A minibinder against an RsuA/RluA-like pseudouridine synthase

The starting design was a 79-residue minibinder that laid its first two helices against a pseudouridine synthase RsuA/RluA-like domain-containing protein from Suessiales. The structures and binding effects described here were all computed, and they may be mistaken.

Target sequence: MASGSSRGLKRELDSGEQEEAQGDPDESESIVAFALYKPRPMITDMTKGGMGEIARRMCPTRPPKPVGQLDRCTTGLMIFTTNGRLTCHLNSHVSKTYRAWYDGWTSSNGRSSGELTDEQCQQLREGICLSRGDGWANFETVQRRESEELPSVQLPTGEEIRKFRFCADVRIRSGKFHVVKRLFMSVGKSVIRLQRLEVAGLSLEKCGLERPGDFVQLSDEQIALLWQDCISK

Starting design: MSEELRALFRESDDELDEVMIRLFESDDVEDLERPVARYAQDYYALQQRARNGEELDEAEYALLREILAEFRALREELQ

In silico complex, binder last:
């Protein structure tokens, strides 16, 4: 309620408001949305696992619902709203940016699992046809990030295993079930940690969200970023 | 592509899907992630070649059958 302006309908009282040539979704003072820095572990389910309790803290009288789904162990930006048009928009073709970590290793006997090669990055950009009727999926961008060498392990056989943690930022428009992990699997990589950094033009940073579990109500400016698609840049 | 090959790919798709679903939703399965990823990589490489119209040789047919068997075994382990 917030008892918006008592004359809120007054501006539309006259046919003057009928000439709203802009008629775009951001003219709505009624769009209510929140951003959560989703913690892990937490399933995307309003009835169990804790997410419903967070949504009730966002708005006790009309808890908003999560838009889309993040895996139980995925962290990062999740949008909540009661507005059907925003939900439909965010579930359609907007891009999301994820940071993915995957571990690798080399053995003294020559076996290895390494960082994404240029060829594998290209394979990820070309994509695959997802099963379950989920259609084609690909990353629009794949940017390898700085890797980290982890402490090595020496096996009882004398074989040494050098271990690495690799990282890549990827941008994708599909919101299909586990799509980021499925794509990494298609080039032989198992994602061990996944974080959604950005949805459309809105990032965790632009929300001011720093700690898993925190949430904020989005301002009109922040909501406008959810309508801005970063494709053409 | 032969009907036999199409059936093998279709069946392998179904088994891999179930393996991935169970893997992504299970706890304490870290020792299974690498085998799944490796077999999935080999599988998609074969699938891409067949989709491009390339012929699979006898060794590649054998590999595909092995991959299917491994997906079935992994599916069972993830129950």
């Amino acid at each position: 309620m917030a008892s918006g302006s008592s004359r809120g309908l007054k501006r539309e009282l006259d046919s003057g408001e009928q000439e709203e040539a802009q008629g775009d979704p951001d003219e709505s003072e009624s769009i209510v949305a929140f951003a959560l820095y989703k913690p892990r572990p937490m399933i995307t389910d309003m009835t169990k696992g804790g997410m419903g309790e967070i949504a009730r803290r966002m708005c006790p009288t009309r808890p908003p619902k999560p838009v889309g789904q993040l895996d139980r162990c995925t962290t990062g930006l999740m949008i909540f709203t009661t507005n059907g048009r925003l939900t439909c928009h965010l579930n359609s073709h907007v891009s999301k940016t994820y940071r993915a970590w995957y571990d690798g290793w080399t053995s003294s006997n020559g076996r290895s699992s390494g960082e994404l090669t240029d060829e594998q990055c290209q394979q990820l950009r070309e994509g695959i046809c997802l099963s379950r009727g989920d259609g084609w999926a690909n990353f629009e961008t794949v940017q390898r990030r700085e890797s980290e060498e982890l402490p090595s392990v020496q096996l009882p056989t004398g074989e040494e295993i050098r271990k690495f943690r690799f990282c890549a930022d990827v941008r994708i428009r599909s919101g299909k079930f586990h799509v980021v992990k499925r794509l990494f699997m298609s080039v032989g990589k198992s994602v061990i940690r996944l974080q959604r950094l950005e949805v459309a033009g809105l990032s965790l940073e632009k929300c001011g969200l720093e700690r898993p579990g925190d949430f904020v109500q989005l301002s009109d400016e922040q909501i406008a970023l959810l309508w801005q698609d970063c494709i053409s840049k | 592509m032969s009907e036999e090959l199409r059936a093998l790919f279709r069946e392998s798709d179904d088994e891999l899907d179930e393996v991935m679903i169970r893997l992504f939703e299970s706890d304490d399965v870290e020792d299974l992630e690498r085998p799944v990823a490796r077999y999935a990589q080999d599988y998609y490489a074969l699938q891409q070649r067949a989709r491009n119209g390339e012929e699979l040789d006898e060794a590649e047919y054998a590999l595909l059958r092995e991959i299917l068997a491994e997906f079935r075994a992994l599916r069972e382990e993830l129950q």

The binder's M20, F24, V36 and A40 gathered around M185, on a short target helix. Along the binder's first helix, D17 met the target's S131 and R132, and I21 lay on its F177. Along the second, A37 and Q41 covered the target's G188, while Y44 rested on its I128 and S186. At the margins, the binder's D27, E33 and R51 reached the target's R72, S190 and W136, respectively. Each mutant was built on, and compared with, the best design up to that point, called the working design.

The first mutant combined V36A and Q48R. V36 had packed on the target's M185, while Q48 had no lasting contact. Once both changes were made, the predicted interaction was strengthened, and they were carried forward. A36 only grazed M185, R48 brushed the target's Q123 and G127, and the binder's Q41 lost a hydrogen bond to the backbone of target V187. Arginine's longer reach may have helped, but neither change was tested alone.

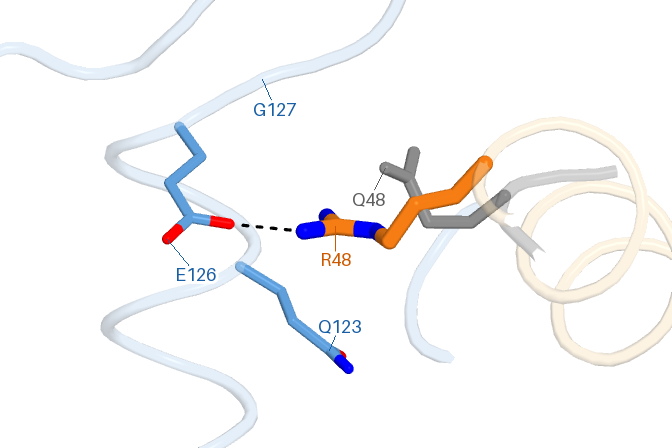
Q48R beside the target's Q123, E126 and G127, with the old side chain in gray, the new one in orange and target residues in blue. The close-ups each come from a single predicted structure, whose polar contacts are dashed; only those that persist from model to model count as bonds in the text.

M20Q replaced a methionine that lay against the target's R182 and M185. Under this variant, binding was predicted to be favoured, and the glutamine was kept. Q20 still packed on M185, while the binder's F24 gained contact with target R182 and its E25 with target F177. Glutamine offers similar length with a polar tip, which probably suited a spot bordered by an arginine.

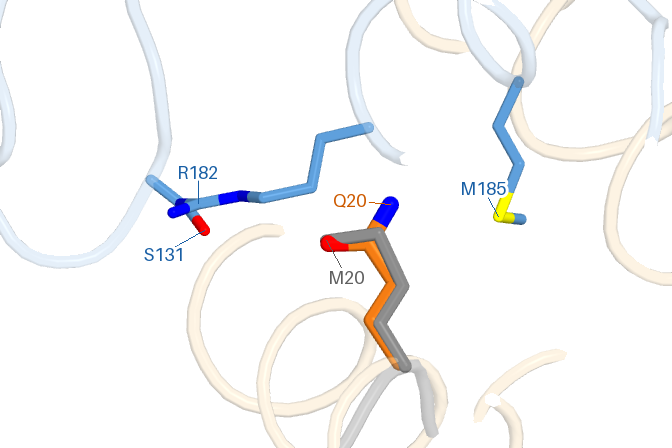
M20Q among the target's S131, R182 and M185.

D17G removed an aspartate that, in the working design, packed and formed a salt bridge with the target's R132. The mutant was expected to bind more avidly, and it became the working design. G17 hardly touched the target, but the binder's Q20 now hydrogen-bonded to target S131 and its I21 packed on R132. The room left by glycine may have let these neighbours settle, outweighing the lost charge pair.

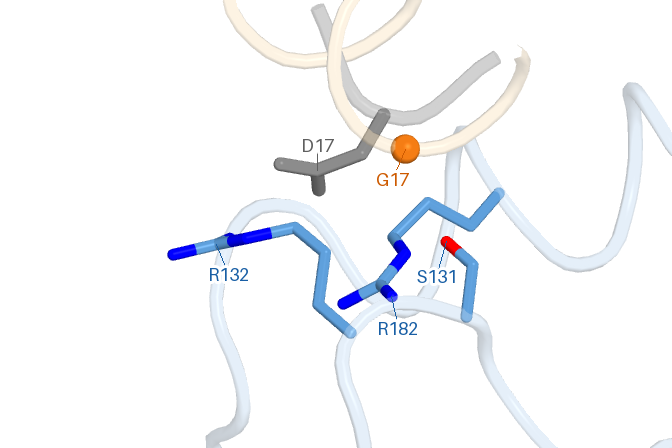
D17G near the target's S131, R132 and R182.

E33Y and Y44H came together. E33 had hydrogen-bonded to the target's S190, and Y44 had rested on its I128 and S186. The pair left predicted affinity about as it was and was not adopted. Y33 packed on the target's M185 and S190 and hydrogen-bonded to the backbone of its V191, while H44 kept tyrosine's partners. Both looked like even trades, although opposing effects could have cancelled.

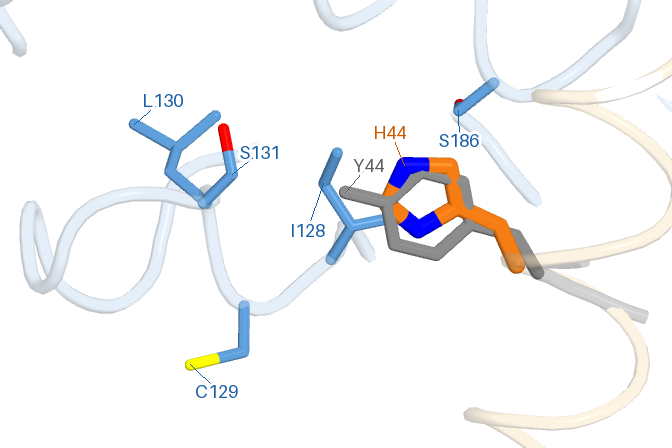
Y44H beside the target's I128 to S131 and S186.

I21P put proline in place of an isoleucine lying on the target's R132 and F177. With this change, the modelled interaction was roughly preserved, and the working design stood. P21 merely skimmed the target's H178, and the binder's Q20 lost its hydrogen bonds to target S131 and R182. The contacts did not explain why this cost so little.

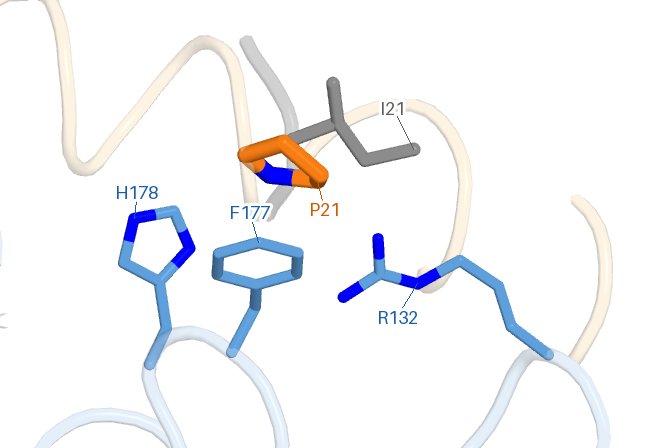
I21P near the target's R132, F177 and H178.

A40D altered an alanine that sat on the target's M185. Under this variant, binding was predicted to be strongly disfavoured, and the change was dropped. D40 still touched M185, but the binder's Q20 no longer did, and Q41 regained its bond to the target's V187 backbone. A larger, charged group pressed against methionine probably crowded the site and shed water without compensation.

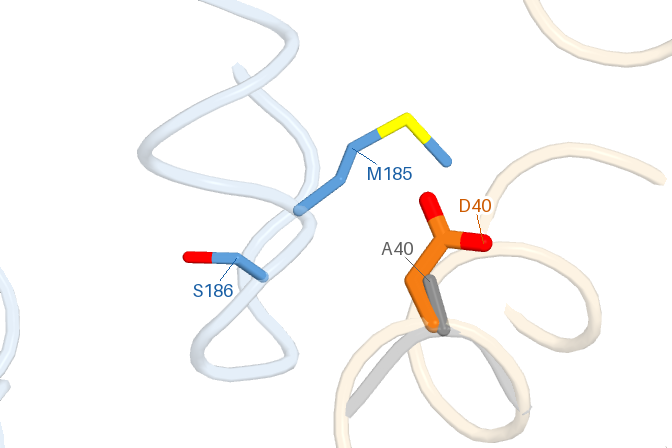
A40D against the target's M185 and S186.

A37Q was paired with Q41S. A37 had lain on the target's G188, and Q41 on its V187 and G188. This mutant was expected to bind far less avidly and was set aside. Q37 spread over the target's G188, K189 and S190, whereas S41 only brushed the stretch from M185 to G188. Added bulk over a glycine could have held the helix off, or serine could have been too short; the pairing left this open.

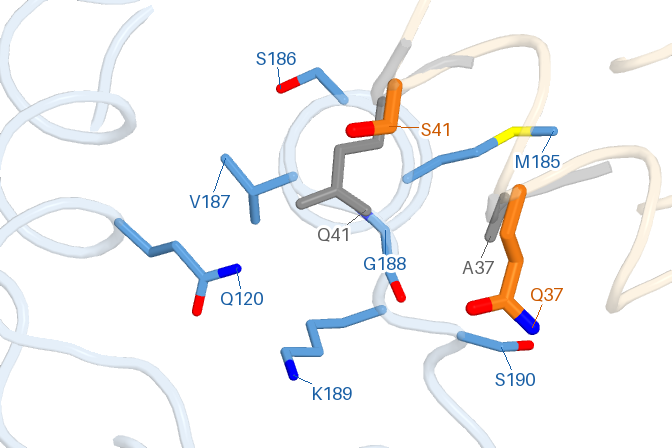
A37Q and Q41S along the target's M185 to S190, with its Q120 also drawn.

Y44H returned, this time with Y43F. Y43 had no persistent target contact, and Y44 lay on the target's I128 and S186. Computed affinity stayed about level, so neither change was kept. F43 remained out of contact and H44 again held both partners, though the binder's Q20 lost its bond to target S131. Histidine's flat, polar ring appeared a fair substitute for tyrosine.

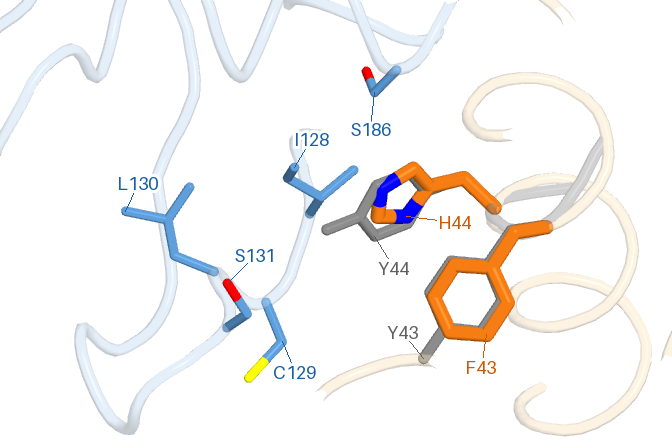
Y43F and Y44H, shown with the target's I128 to S131 and S186.

Next came F24M with A36K. F24 had packed among the target's H178, K181, R182 and M185, while A36 barely reached M185. Once these were made, the predicted interaction was badly undermined, and both were discarded. M24 kept its other partners but lost M185, K36 found no stable contact, and the binder's E33 let go of target S190. A flexible chain may have filled the site less well than a ring, although the lysine could share the blame.

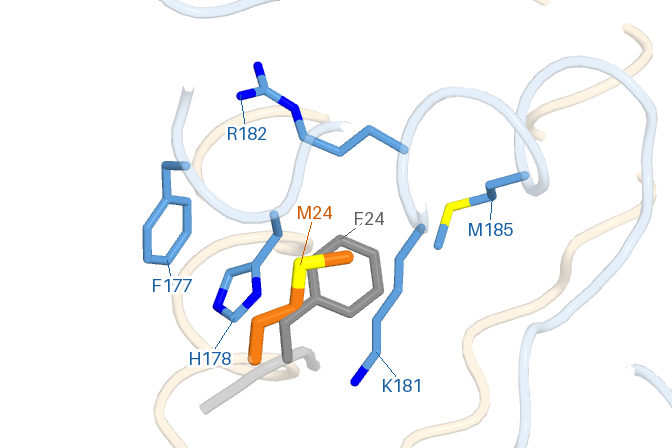
F24M among the target's F177, H178, K181, R182 and M185.

E33S and A40Y changed the residues that met the target's S190 and M185, respectively. Under this variant, modelled binding was heavily disfavoured, and the working design stayed. S33 lost touch with the target, Y40 lay on M185, and the binder's A37 came off target G188, while its Q20 gained packing on target R182. Tyrosine may have propped the helix away, consistent with the aspartate tried there, but the serine's share could not be separated.

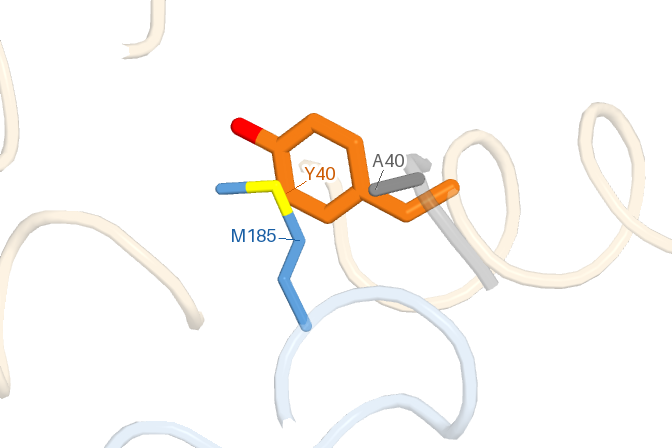
A40Y against the target's M185.

A7R and D27E involved an alanine away from the interface and a loop aspartate salt-bridged to the target's R72. The mutant was expected to bind much as the working design did and was not taken up. R7 made no lasting contact, and E27 kept the bridge. The loop and the arginine were presumably flexible enough to accept either acid.

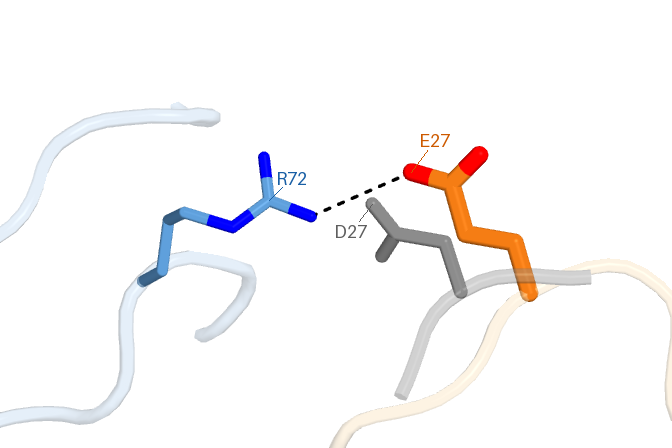
D27E with the target's R72.

G17P replaced the glycine that lightly touched the target's S131 and R132. Predicted affinity fell sharply, and glycine was retained. P17 packed on both residues, but the binder's Q20 lost its bond to S131 and its I21 lost R132, the very contacts that had arrived with glycine. Like aspartate, proline probably took up space the neighbours needed, and it may also have distorted the helix here.

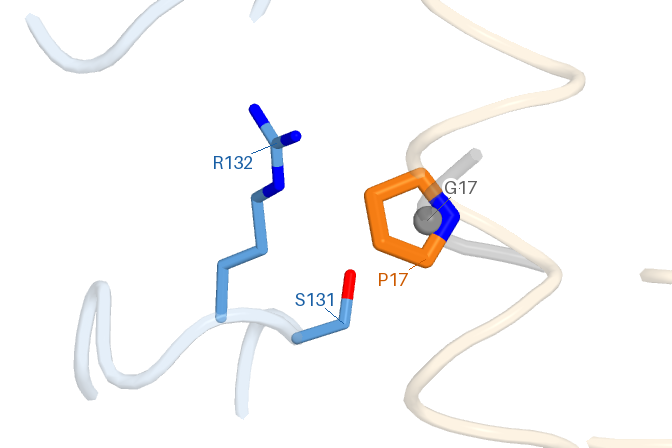
G17P beside the target's S131 and R132.

Y44M exchanged the ring on the target's I128 and S186 for a flexible chain. With it in place, the computed interaction was weakened, and tyrosine stayed. M44 touched the same residues, so the contacts alone gave no explanation. Given histidine's showing, a flat ring or a polar group may have mattered.

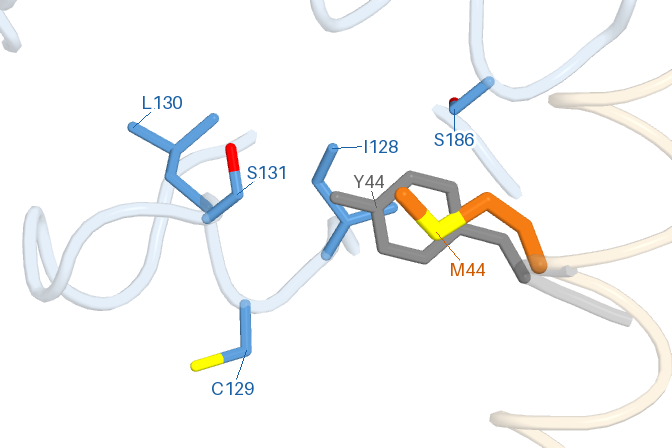
Y44M beside the target's I128 to S131 and S186.

Y44W put a larger ring where tyrosine met the target's I128 and S186. Under this variant, binding was predicted to be greatly disfavoured, and it was not kept. W44 held both contacts and the binder's Q41 bonded to the target's V187 backbone, but R51 left target W136 and Q20 lost its bond to target R182. The indole was probably too bulky, shifting the binder enough to disturb distant contacts.

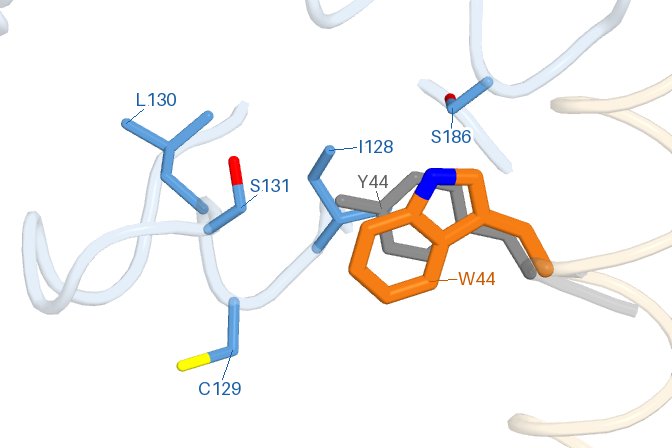
Y44W beside the target's I128 to S131 and S186.

E33R came with A36E. E33 had bonded to the target's S190, and A36 had grazed its M185. The mutant was expected to bind less avidly and was passed over. R33 turned to the target's W105, forming a salt bridge with its E159 but also approaching its positively charged R111. E36 still hardly touched M185, and the binder's A37 gained target K189. Repulsion from R111, or an acid beside methionine, may have outweighed the new bridge.

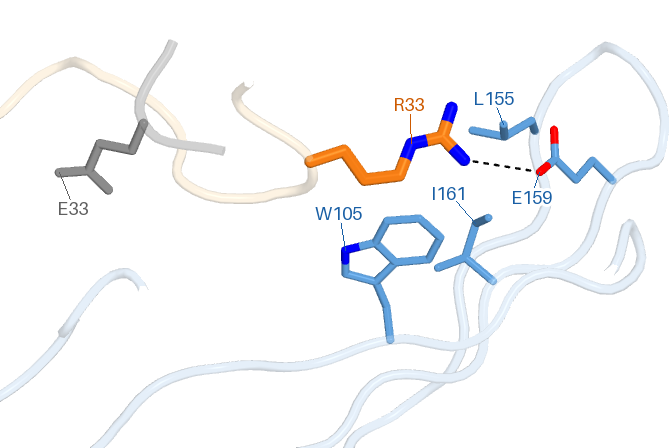
E33R near the target's W105, L155, E159 and I161, with the old binder laid onto the new pose.

Q41E placed a charge on a side chain lying over the target's V187 and G188. Predicted affinity was essentially unchanged, so glutamine remained. E41 kept that packing and added a hydrogen bond to the target's Q120. With nearly the same shape, glutamate probably served equally well, its new bond bringing no net gain.

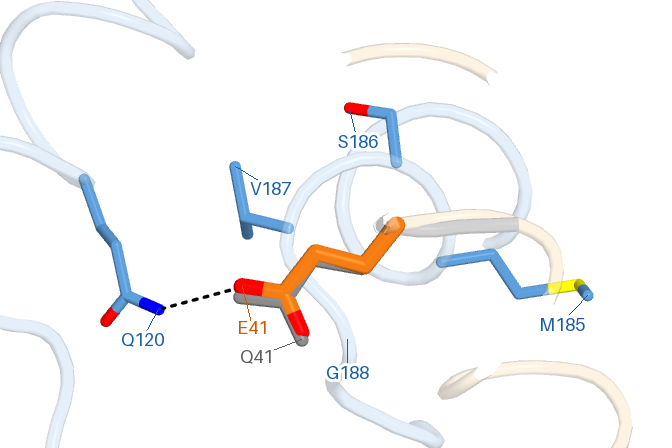
Q41E with the target's Q120 and M185 to G188.

F24D and E25R replaced the phenylalanine set among the target's H178, K181, R182 and M185 and the glutamate on its F177. Once they were made, the modelled interaction was severely undermined, and both were dropped. D24 touched F177 and hydrogen-bonded to H178, but left its other partners and came near the target's like-charged D71. R25 made no lasting contact, while the binder's Q20 gained packing on R182. Losing the ring seemed the likeliest cause, though it was never removed alone.

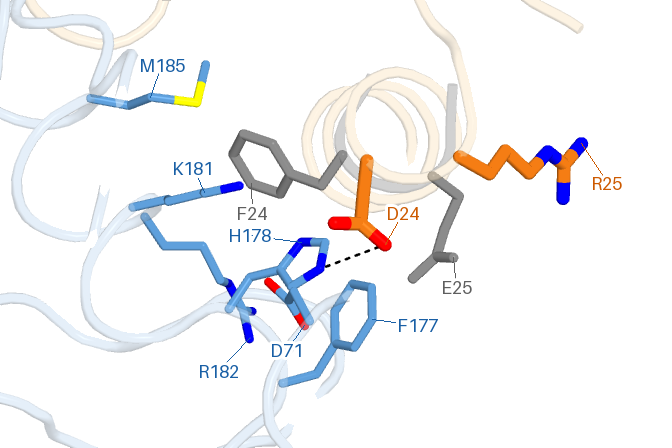
F24D and E25R near the target's D71, F177, H178, K181, R182 and M185.

The best design overall carried D17G, M20Q, V36A and Q48R. It was predicted to bind far better than the starting design, and its interface was modelled with confidence.

Final design: MSEELRALFRESDDELGEVQIRLFESDDVEDLERPAARYAQDYYALQRRARNGEELDEAEYALLREILAEFRALREELQ

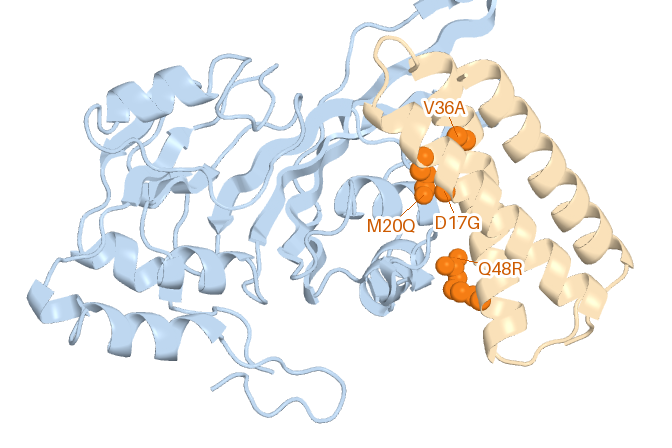
The final complex, with the target in pale blue, the binder in pale orange and side chains that differ from the start as orange spheres.

The predictions favoured a close fit around the target's M185, carried by binder positions 20, 24 and 40. They preferred glutamine at 20, able to pack on M185 and hydrogen-bond to the target's S131 and R182, with glycine at 17 apparently making room. They favoured a small alanine at 40 and, on evidence from paired changes only, phenylalanine at 24, alanine at 36 and 37, and arginine at 48. Position 44 did best with a modest polar ring, tyrosine or histidine, over the target's I128 and S186. Glutamine or glutamate suited 41, and either acid at 27 reached the target's R72.

The models argued against proline at 17, charge or bulk at 40, and methionine or tryptophan at 44, and less certainly against losing the ring at 24 or putting a charge at 36. Extra salt bridges and hydrogen bonds did not reliably raise predicted affinity; side chains sized to let both helices sit close appeared to matter more.